# Recognizing a mixed helical surface on an HPF/RaiA protein

A helical surface that places arginines and a glutamine beside aromatic and aliphatic side chains poses a chemical problem. A binder must cover the nonpolar groups without taking water from the polar ones and leaving them unpaired. Here the target is an HPF/RaiA family ribosome-associated protein from a Gammaproteobacteria bacterium, and the binder is a nanobody. All structures and binding outcomes below are computed predictions, with no affinity measurements behind them.

Target sequence: MQIHVKVPSPAMARRIEQLTRFYLTGLISETGDVRISLESVHDRLGSLLCRCRVAAVGIVVEETQGDPVLATTRALDRTVRTLRRGRVPGQFRRTL

Starting nanobody: EVQLVESGGGLVQAGGSLRLSCVASGITVSTSFLAWYRQPPGNERDWVATIRGGRTVYADSVKGRFTVSRDNAKNTLYLQMNSLEPEDTATYYCWDFKNDIWGQGTLVTVSS

A model of the two together, with the target as the first chain:
């Protein structure tokens, strides 16, 4: 699993990479790519939020939360659930 | 103040076993998100294993040979390494997700 992290700081990048490994190891092939990013967004009241985007094996998931770890955890959790339902057939199974 | 201290490294023959310890202070190991990494001589630091709650995940290169465990009474994380190979030679580190804190590392040398 090749993890590509786009986040504001090196310390956050390490934490996001570890969350990704914890959730997706065993679900993404050794050669599979995972792209994960965090960006700041504002709600309609001007409050600062964090949006996490996960792209893996044809799945794209976004979560927006006030906390970057929570946004990441929720995005990864939804990614895991989607992968386990087999919504991206073939790429994930290590075929045959 | 959070501290992590690795120990238990040394020289071991290929095929042998070794158990590393990571003694923690300032965090509770049983409820922490912790990982083992290793840095082979002259190389980048590589992920080995991660434990969070009741689940442990391993890098493919160590799966089946290495086991992570905890001793809650001693607030210690362990890495049991079996069937060691020369390619396992590295400085081993424990890492705390919450604080982004590393230990100082313990050297493991596997000779043939």
């Amino acid at each position: 699993m090749q993890i590509h992290v786009k986040v504001p700081s090196p310390a956050m990048a390490r934490r996001i990479e570890q969350l990704t490994r914890f959730y997706l190891t065993g679900l993404i092939s050794e050669t599979g790519d995972v792209r994960i990013s965090l960006e700041s967004v504002h709600d309609r009241l001007g409050s600062l939020l964090c949006r996490c985007r996960v792209a893996a094996v044809g799945i794209v998931v976004e979560e927006t939360q006030g906390d970057p770890v929570l946004a990441t955890t929720r995005a990864l959790d939804r990614t895991v659930r989607t992968l386990r339902r087999g919504r991206v057939p073939g790429q994930f199974r290590r075929t045959l | 103040e959070v501290q992590l201290v690795e120990s238990g490294g040394g020289l071991v023959q290929a095929g042998g076993s070794l158990r590393l310890s990571c003694v923690a202070s300032g965090i509770t190991v049983s409820t922490s998100f912790l990982a083992w990494y290793r840095q082979p001589p002259g190389n980048e630091r590589d992920w080995v294993a991660t434990i969070r709650g009741g689940r442990t995940v391993y890098a493919d290169s160590v799966k089946g040979r290495f086991t992570v465990s905890r001793d809650n009474a001693k607030n210690t994380l362990y890495l049991q390494m079996n069937s060691l190979e020369p390619e396992d030679t590295a400085t081993y580190y424990c890492w705390d997700f919450k604080n982004d804190i590393w230990g100082q590392g313990t050297l493991v040398t596997v000779s043939s």

Numbering runs sequentially along each chain, without an antibody scheme.

In the starting model, binder F33 in CDR1 and T50, R52, R55 and V57 in CDR2 gather around target F22. Binder Y37 and T50 hydrogen-bond to target Q18. In CDR3, W95 and F97 lie against target R15 and its neighbors, while D100 forms a salt bridge with target R14.

## 1. Position 52

Changing R to T at position 52 of the binder is predicted to be severely damaging. The arginine rests against target F22 and hydrogen-bonds to Y23, whereas the threonine variant has no reliable docked position. A short, branched side chain probably cannot reach far enough to cover this aromatic patch. The starting design is retained.

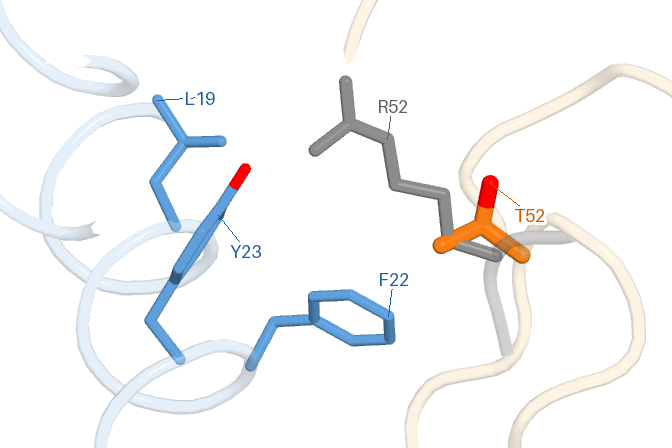
R to T at position 52, overlaid on the earlier pose near target L19, F22 and Y23, with the old side chain gray, the new one orange and target residues blue. Only one of the repeated predictions is pictured each time, with dashes for its possible hydrogen bonds; a bond that most other predictions lack is treated as absent in the text.

## 2. Position 55

With R to G at position 55, the nanobody is far less likely to bind, by the model. The arginine lies against target F22 and donates a hydrogen bond to its backbone; with glycine, no convincing complex emerges. Glycine has no side chain for either task and may also loosen CDR2. The starting design stays.

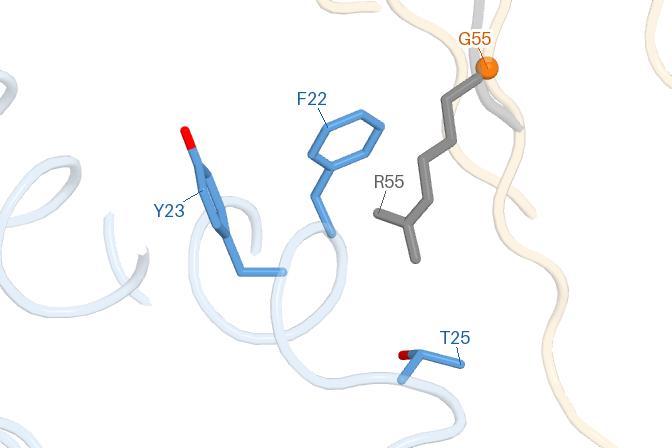
R to G at position 55, overlaid on the earlier pose near target F22, Y23 and T25.

## 3. Position 55

The change R to K at position 55 brings a predicted gain. Lysine keeps both the packing against target F22 and the hydrogen bond to its backbone, although binder R52 loses its bond to Y23. Like arginine, lysine offers a long nonpolar stem with a positive tip, but the contacts do not explain why it does better. This becomes the best design so far.

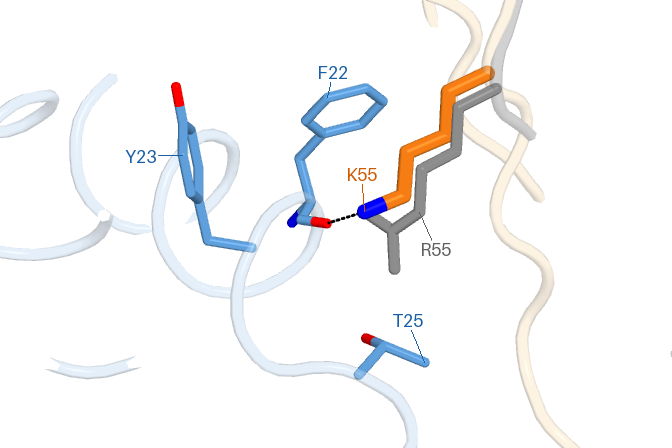
R to K at position 55, with target F22, Y23 and T25.

## 4. Positions 52 and 57

Together, R to W at position 52 and V to L at position 57 are predicted to be advantageous. Tryptophan takes over the contact with target F22, offering a broad ring in place of a charged chain. Valine touches only F22 in the preceding model, while the longer leucine also reaches R21 and T25. In the framework, binder Y37 shifts its packing from target Q18 to R14, and W47 comes against Q18.

Fuller nonpolar coverage around F22 is a plausible cause, though neither change can be credited alone. Both are carried forward.

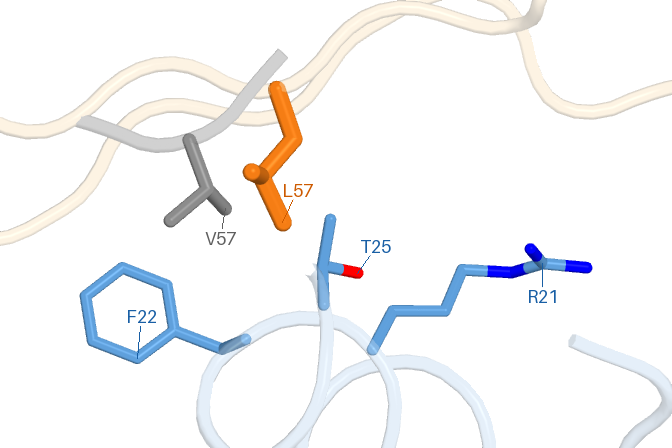
V to L at position 57, with target R21, F22 and T25.

## 5. Positions 50 and 97

After T to S at position 50 and F to L at position 97, predicted binding is improved. Serine preserves the hydrogen bond to target Q18 and also meets F22. Leucine stays against target R15 and L19, but gives up the phenylalanine's contact with V69 and the backbone hydrogen bond from this position to R15. Meanwhile, binder W52 extends its contact to target L19 and Y23.

The smaller side chains may let the helix settle more snugly against CDR2, although their separate effects are unknown. The best design so far now carries K55, W52, L57, S50 and L97.

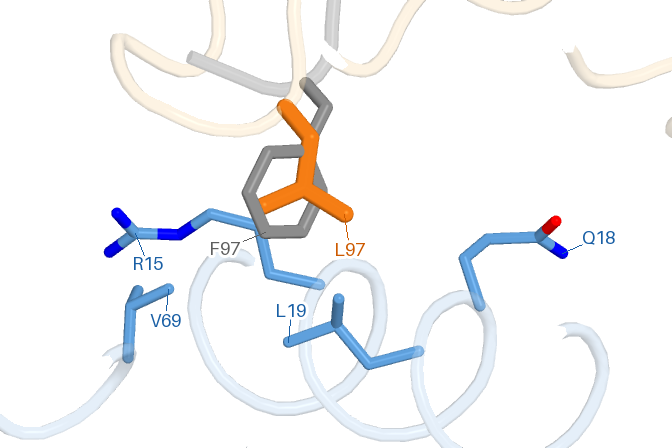
F to L at position 97, with target R15, Q18, L19 and V69.

## 6. Positions 57 and 97

Combining L to F at position 57 with L to F at position 97 gives a large predicted loss. Binder L57 fits against target R21, F22 and T25, and L97 against R15 and L19; with both replaced, the model finds no dependable arrangement. Earlier designs dock with F97, so suspicion falls more on a rigid ring at 57, without proof. Both leucines stay.

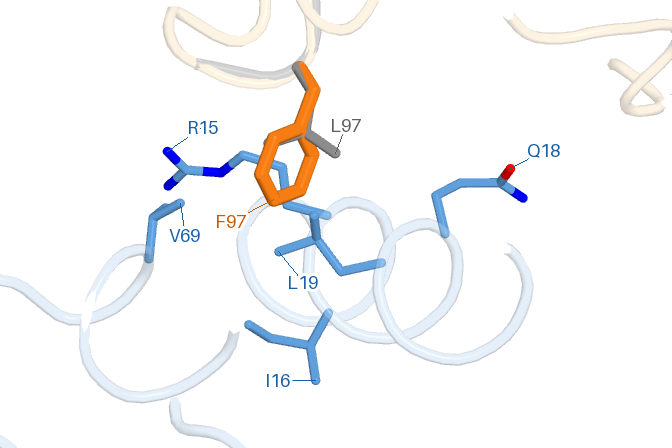
L to F at position 97, overlaid on the earlier pose near target R15, I16, Q18, L19 and V69.

## 7. Positions 50 and 97

The pair S to T at position 50 and L to E at position 97 is expected to hurt badly. The serine's bond to target Q18 and the leucine's contacts with R15 and L19 give way to an uncertain placement. Threonine is compatible with earlier complexes, making glutamate the likelier cause. It could in principle pair with R15, but would also put a charge against nonpolar L19. Neither change is kept.

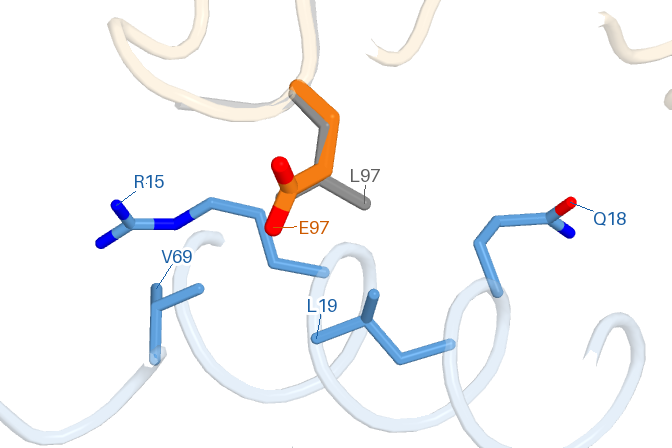
L to E at position 97, overlaid on the earlier pose near target R15, Q18, L19 and V69.

## 8. Positions 33 and 50

Changing F to S at position 33 and S to R at position 50 is predicted to be highly damaging. Binder F33 spans target Q18, L19 and F22, with S50 beside Q18 and F22, and the variant cannot be placed with confidence. Losing the ring may leave a hollow, while arginine may crowd a space suited to a small hydroxyl. The best design so far stands.

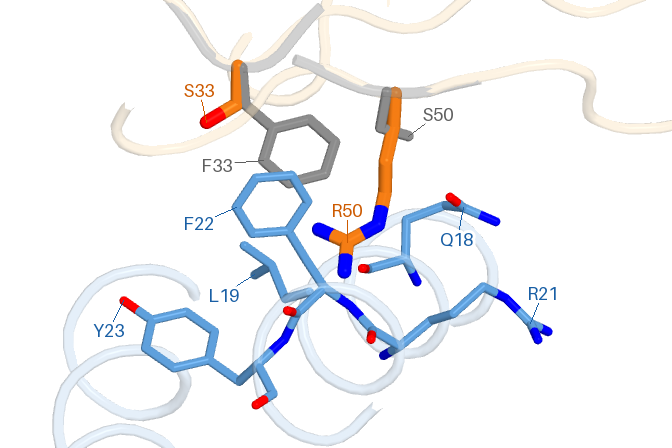
F to S at position 33 and S to R at position 50, overlaid on the earlier pose near target Q18, L19, R21, F22 and Y23.

## 9. Positions 57 and 100

With L to R at position 57 and D to E at position 100, predicted binding is sharply reduced. Leucine's packing and aspartate's salt bridge to target R14 are replaced by no well-defined interface. The new arginine would bring positive charge near target R21, and glutamate, though still negative, is longer and may pair less neatly. Either could contribute, and both are dropped.

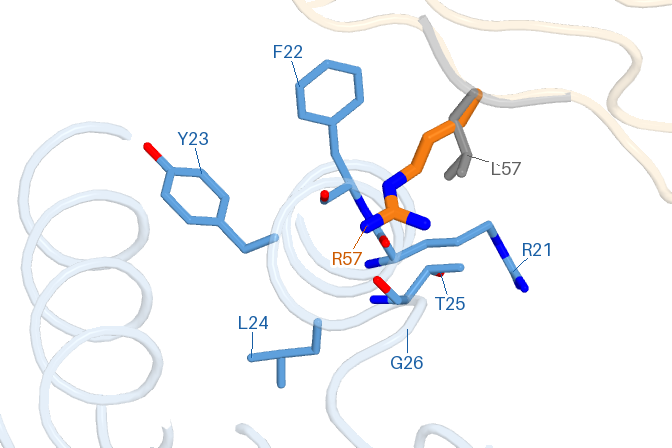
L to R at position 57, overlaid on the earlier pose near target R21, F22, Y23, L24, T25 and G26.

## 10. Positions 33 and 50

A design with F to Y at position 33 and S to L at position 50 is much less likely to bind, by the model. Both original residues contact target Q18 and F22, and the variant has no trustworthy binding mode. Tyrosine adds a hydroxyl that may lack room or a partner, while leucine adds bulk and cannot make serine's side-chain hydrogen bond. F33 and S50 remain.

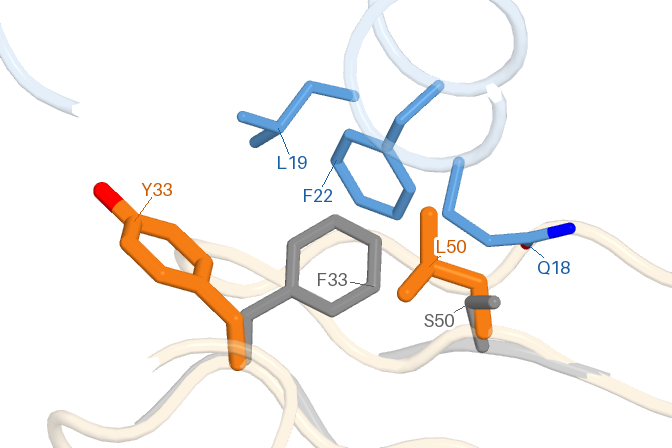
F to Y at position 33 and S to L at position 50, overlaid on the earlier pose near target Q18, L19 and F22.

## 11. Positions 33 and 97

A large predicted loss follows F to Q at position 33 with L to I at position 97. The original side chains share the job of covering target L19; their replacements yield no settled complex. Glutamine puts a polar amide where a ring lay, and isoleucine moves the branch closer to the backbone. The first is the greater chemical departure, but the effects cannot be separated. Neither is adopted.

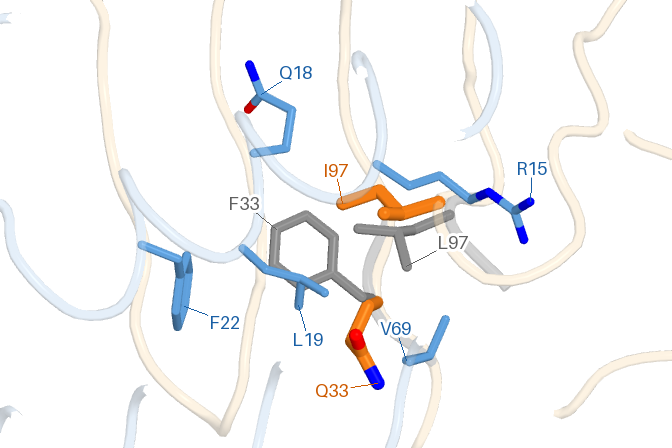
F to Q at position 33 and L to I at position 97, overlaid on the earlier pose near target R15, Q18, L19, F22 and V69.

## 12. Position 54

The change G to D at position 54 is predicted to be tolerated, with essentially no gain or loss. Neither residue makes lasting contact with the target, so this part of CDR2 probably faces solvent. The best design so far keeps its glycine.

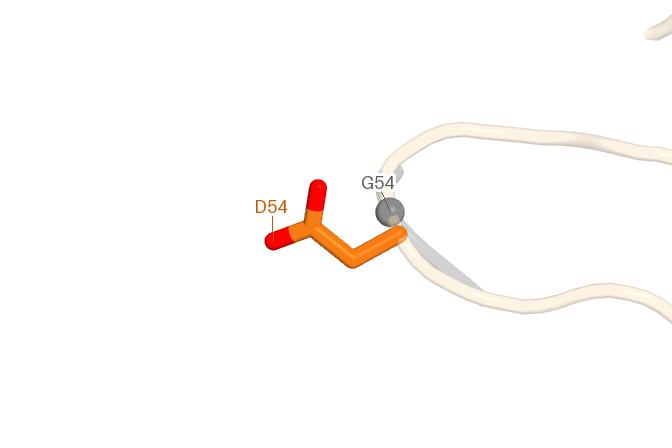
G to D at position 54, with no target residue close enough to be drawn.

## 13. Positions 33 and 100

Pairing F to S at position 33 with D to E at position 100 is expected to hurt greatly. The changes affect the ring over target Q18, L19 and F22 and the salt bridge to R14, and docking becomes unreliable. Serine's lack of nonpolar surface is a plausible cause, but neither change is ever tested alone. Both are set aside.

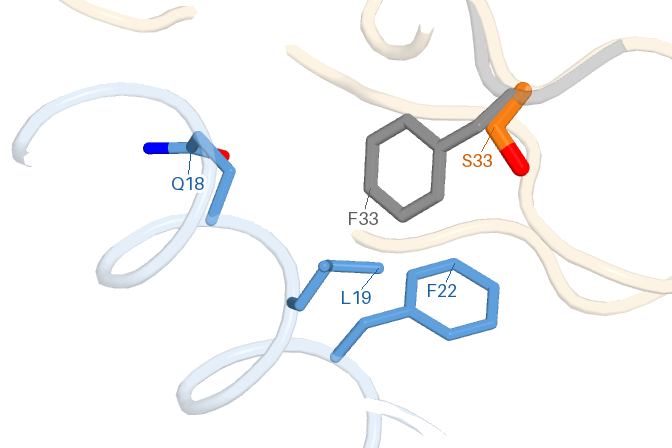
F to S at position 33, overlaid on the earlier pose near target Q18, L19 and F22.

## 14. Positions 95 and 98

For W to Y at position 95 with K to R at position 98, predicted binding is strongly reduced. Tryptophan lies across target R14, R15 and Q18, whereas the smaller tyrosine only grazes the arginines. Binder Y37 also loses its hydrogen bond to Q18. Position 98 keeps its backbone bond to R15 and adds a salt bridge to target D67, and binder L97 gains a backbone bond to R15.

These new polar contacts apparently cannot make up for the lost packing and the lost bond to Q18. W95 and K98 are retained.

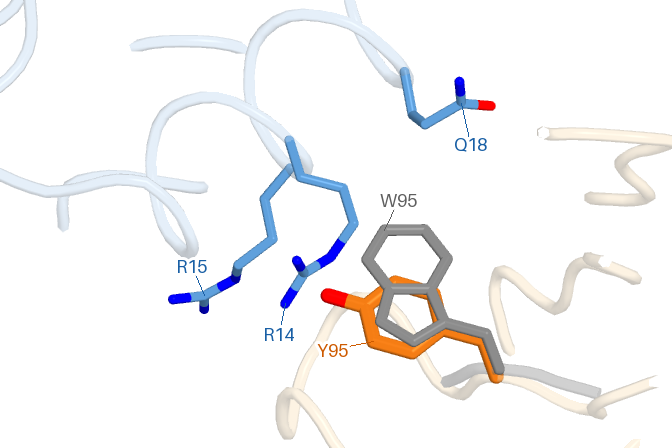
W to Y at position 95, with target R14, R15 and Q18.

## 15. Position 57

On its own, L to Y at position 57 is predicted to be very damaging. Leucine nestles against target R21, F22 and T25, but tyrosine leaves the nanobody without a credible placement. Together with the phenylalanine variant in design 6, this suggests that an aromatic ring is too large or rigid here. Leucine stays.

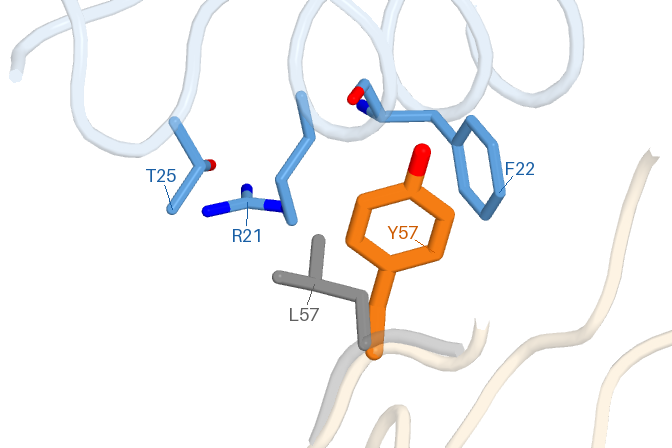
L to Y at position 57, overlaid on the earlier pose near target R21, F22 and T25.

## 16. Positions 50 and 55

Changing S to V at position 50 and K to Y at position 55 produces a steep predicted loss. Both original residues touch target F22, serine also bonds to Q18, and the variant has no clear docking geometry. Valine lacks the hydroxyl, while tyrosine exchanges a flexible, positive chain for a stiff ring. Either may be responsible, and neither is kept.

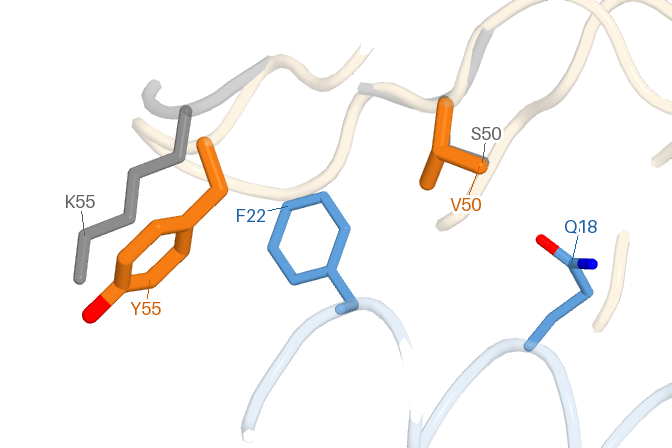
S to V at position 50 and K to Y at position 55, overlaid on the earlier pose near target Q18 and F22.

## What the target asks of a binder

The best overall is design 5, which differs from the start by S50, W52, K55, L57 and L97. It is predicted to be far more likely to bind, although its modelled interface is only moderately certain.

Final nanobody: EVQLVESGGGLVQAGGSLRLSCVASGITVSTSFLAWYRQPPGNERDWVASIWGGKTLYADSVKGRFTVSRDNAKNTLYLQMNSLEPEDTATYYCWDLKNDIWGQGTLVTVSS

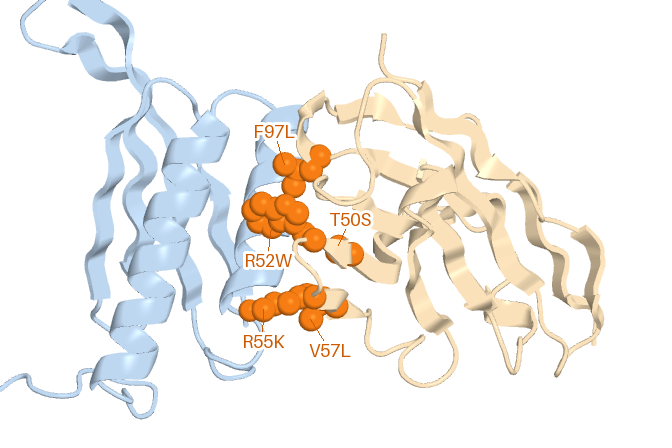
The whole final complex, with the target pale blue, the binder pale orange and the side chains that differ from the start shown as orange spheres.

The predictions favor close, largely nonpolar coverage of target L19 and F22. On the binder, this means phenylalanine at 33, a large side chain such as tryptophan at 52, a long positive one at 55, preferably lysine, and leucines at 57 and 97. Target Q18 is best served by hydrogen-bond partners: a small hydroxyl at binder position 50, supported by framework Y37 and W47. At target R14 and R15, the favored arrangement is broad tryptophan packing from binder W95, with W102 against R14, a salt bridge from D100 and a backbone hydrogen bond from K98.

Single changes argue against truncating binder positions 52 or 55 and against tyrosine at 57. Paired changes, with less certain attribution, argue against polar replacements at 33, bulk or loss of the hydroxyl at 50, charge at 57 or 97, and a smaller ring at 95. In these models, an added salt bridge at the edge does not make up for a poorer fit along the helix.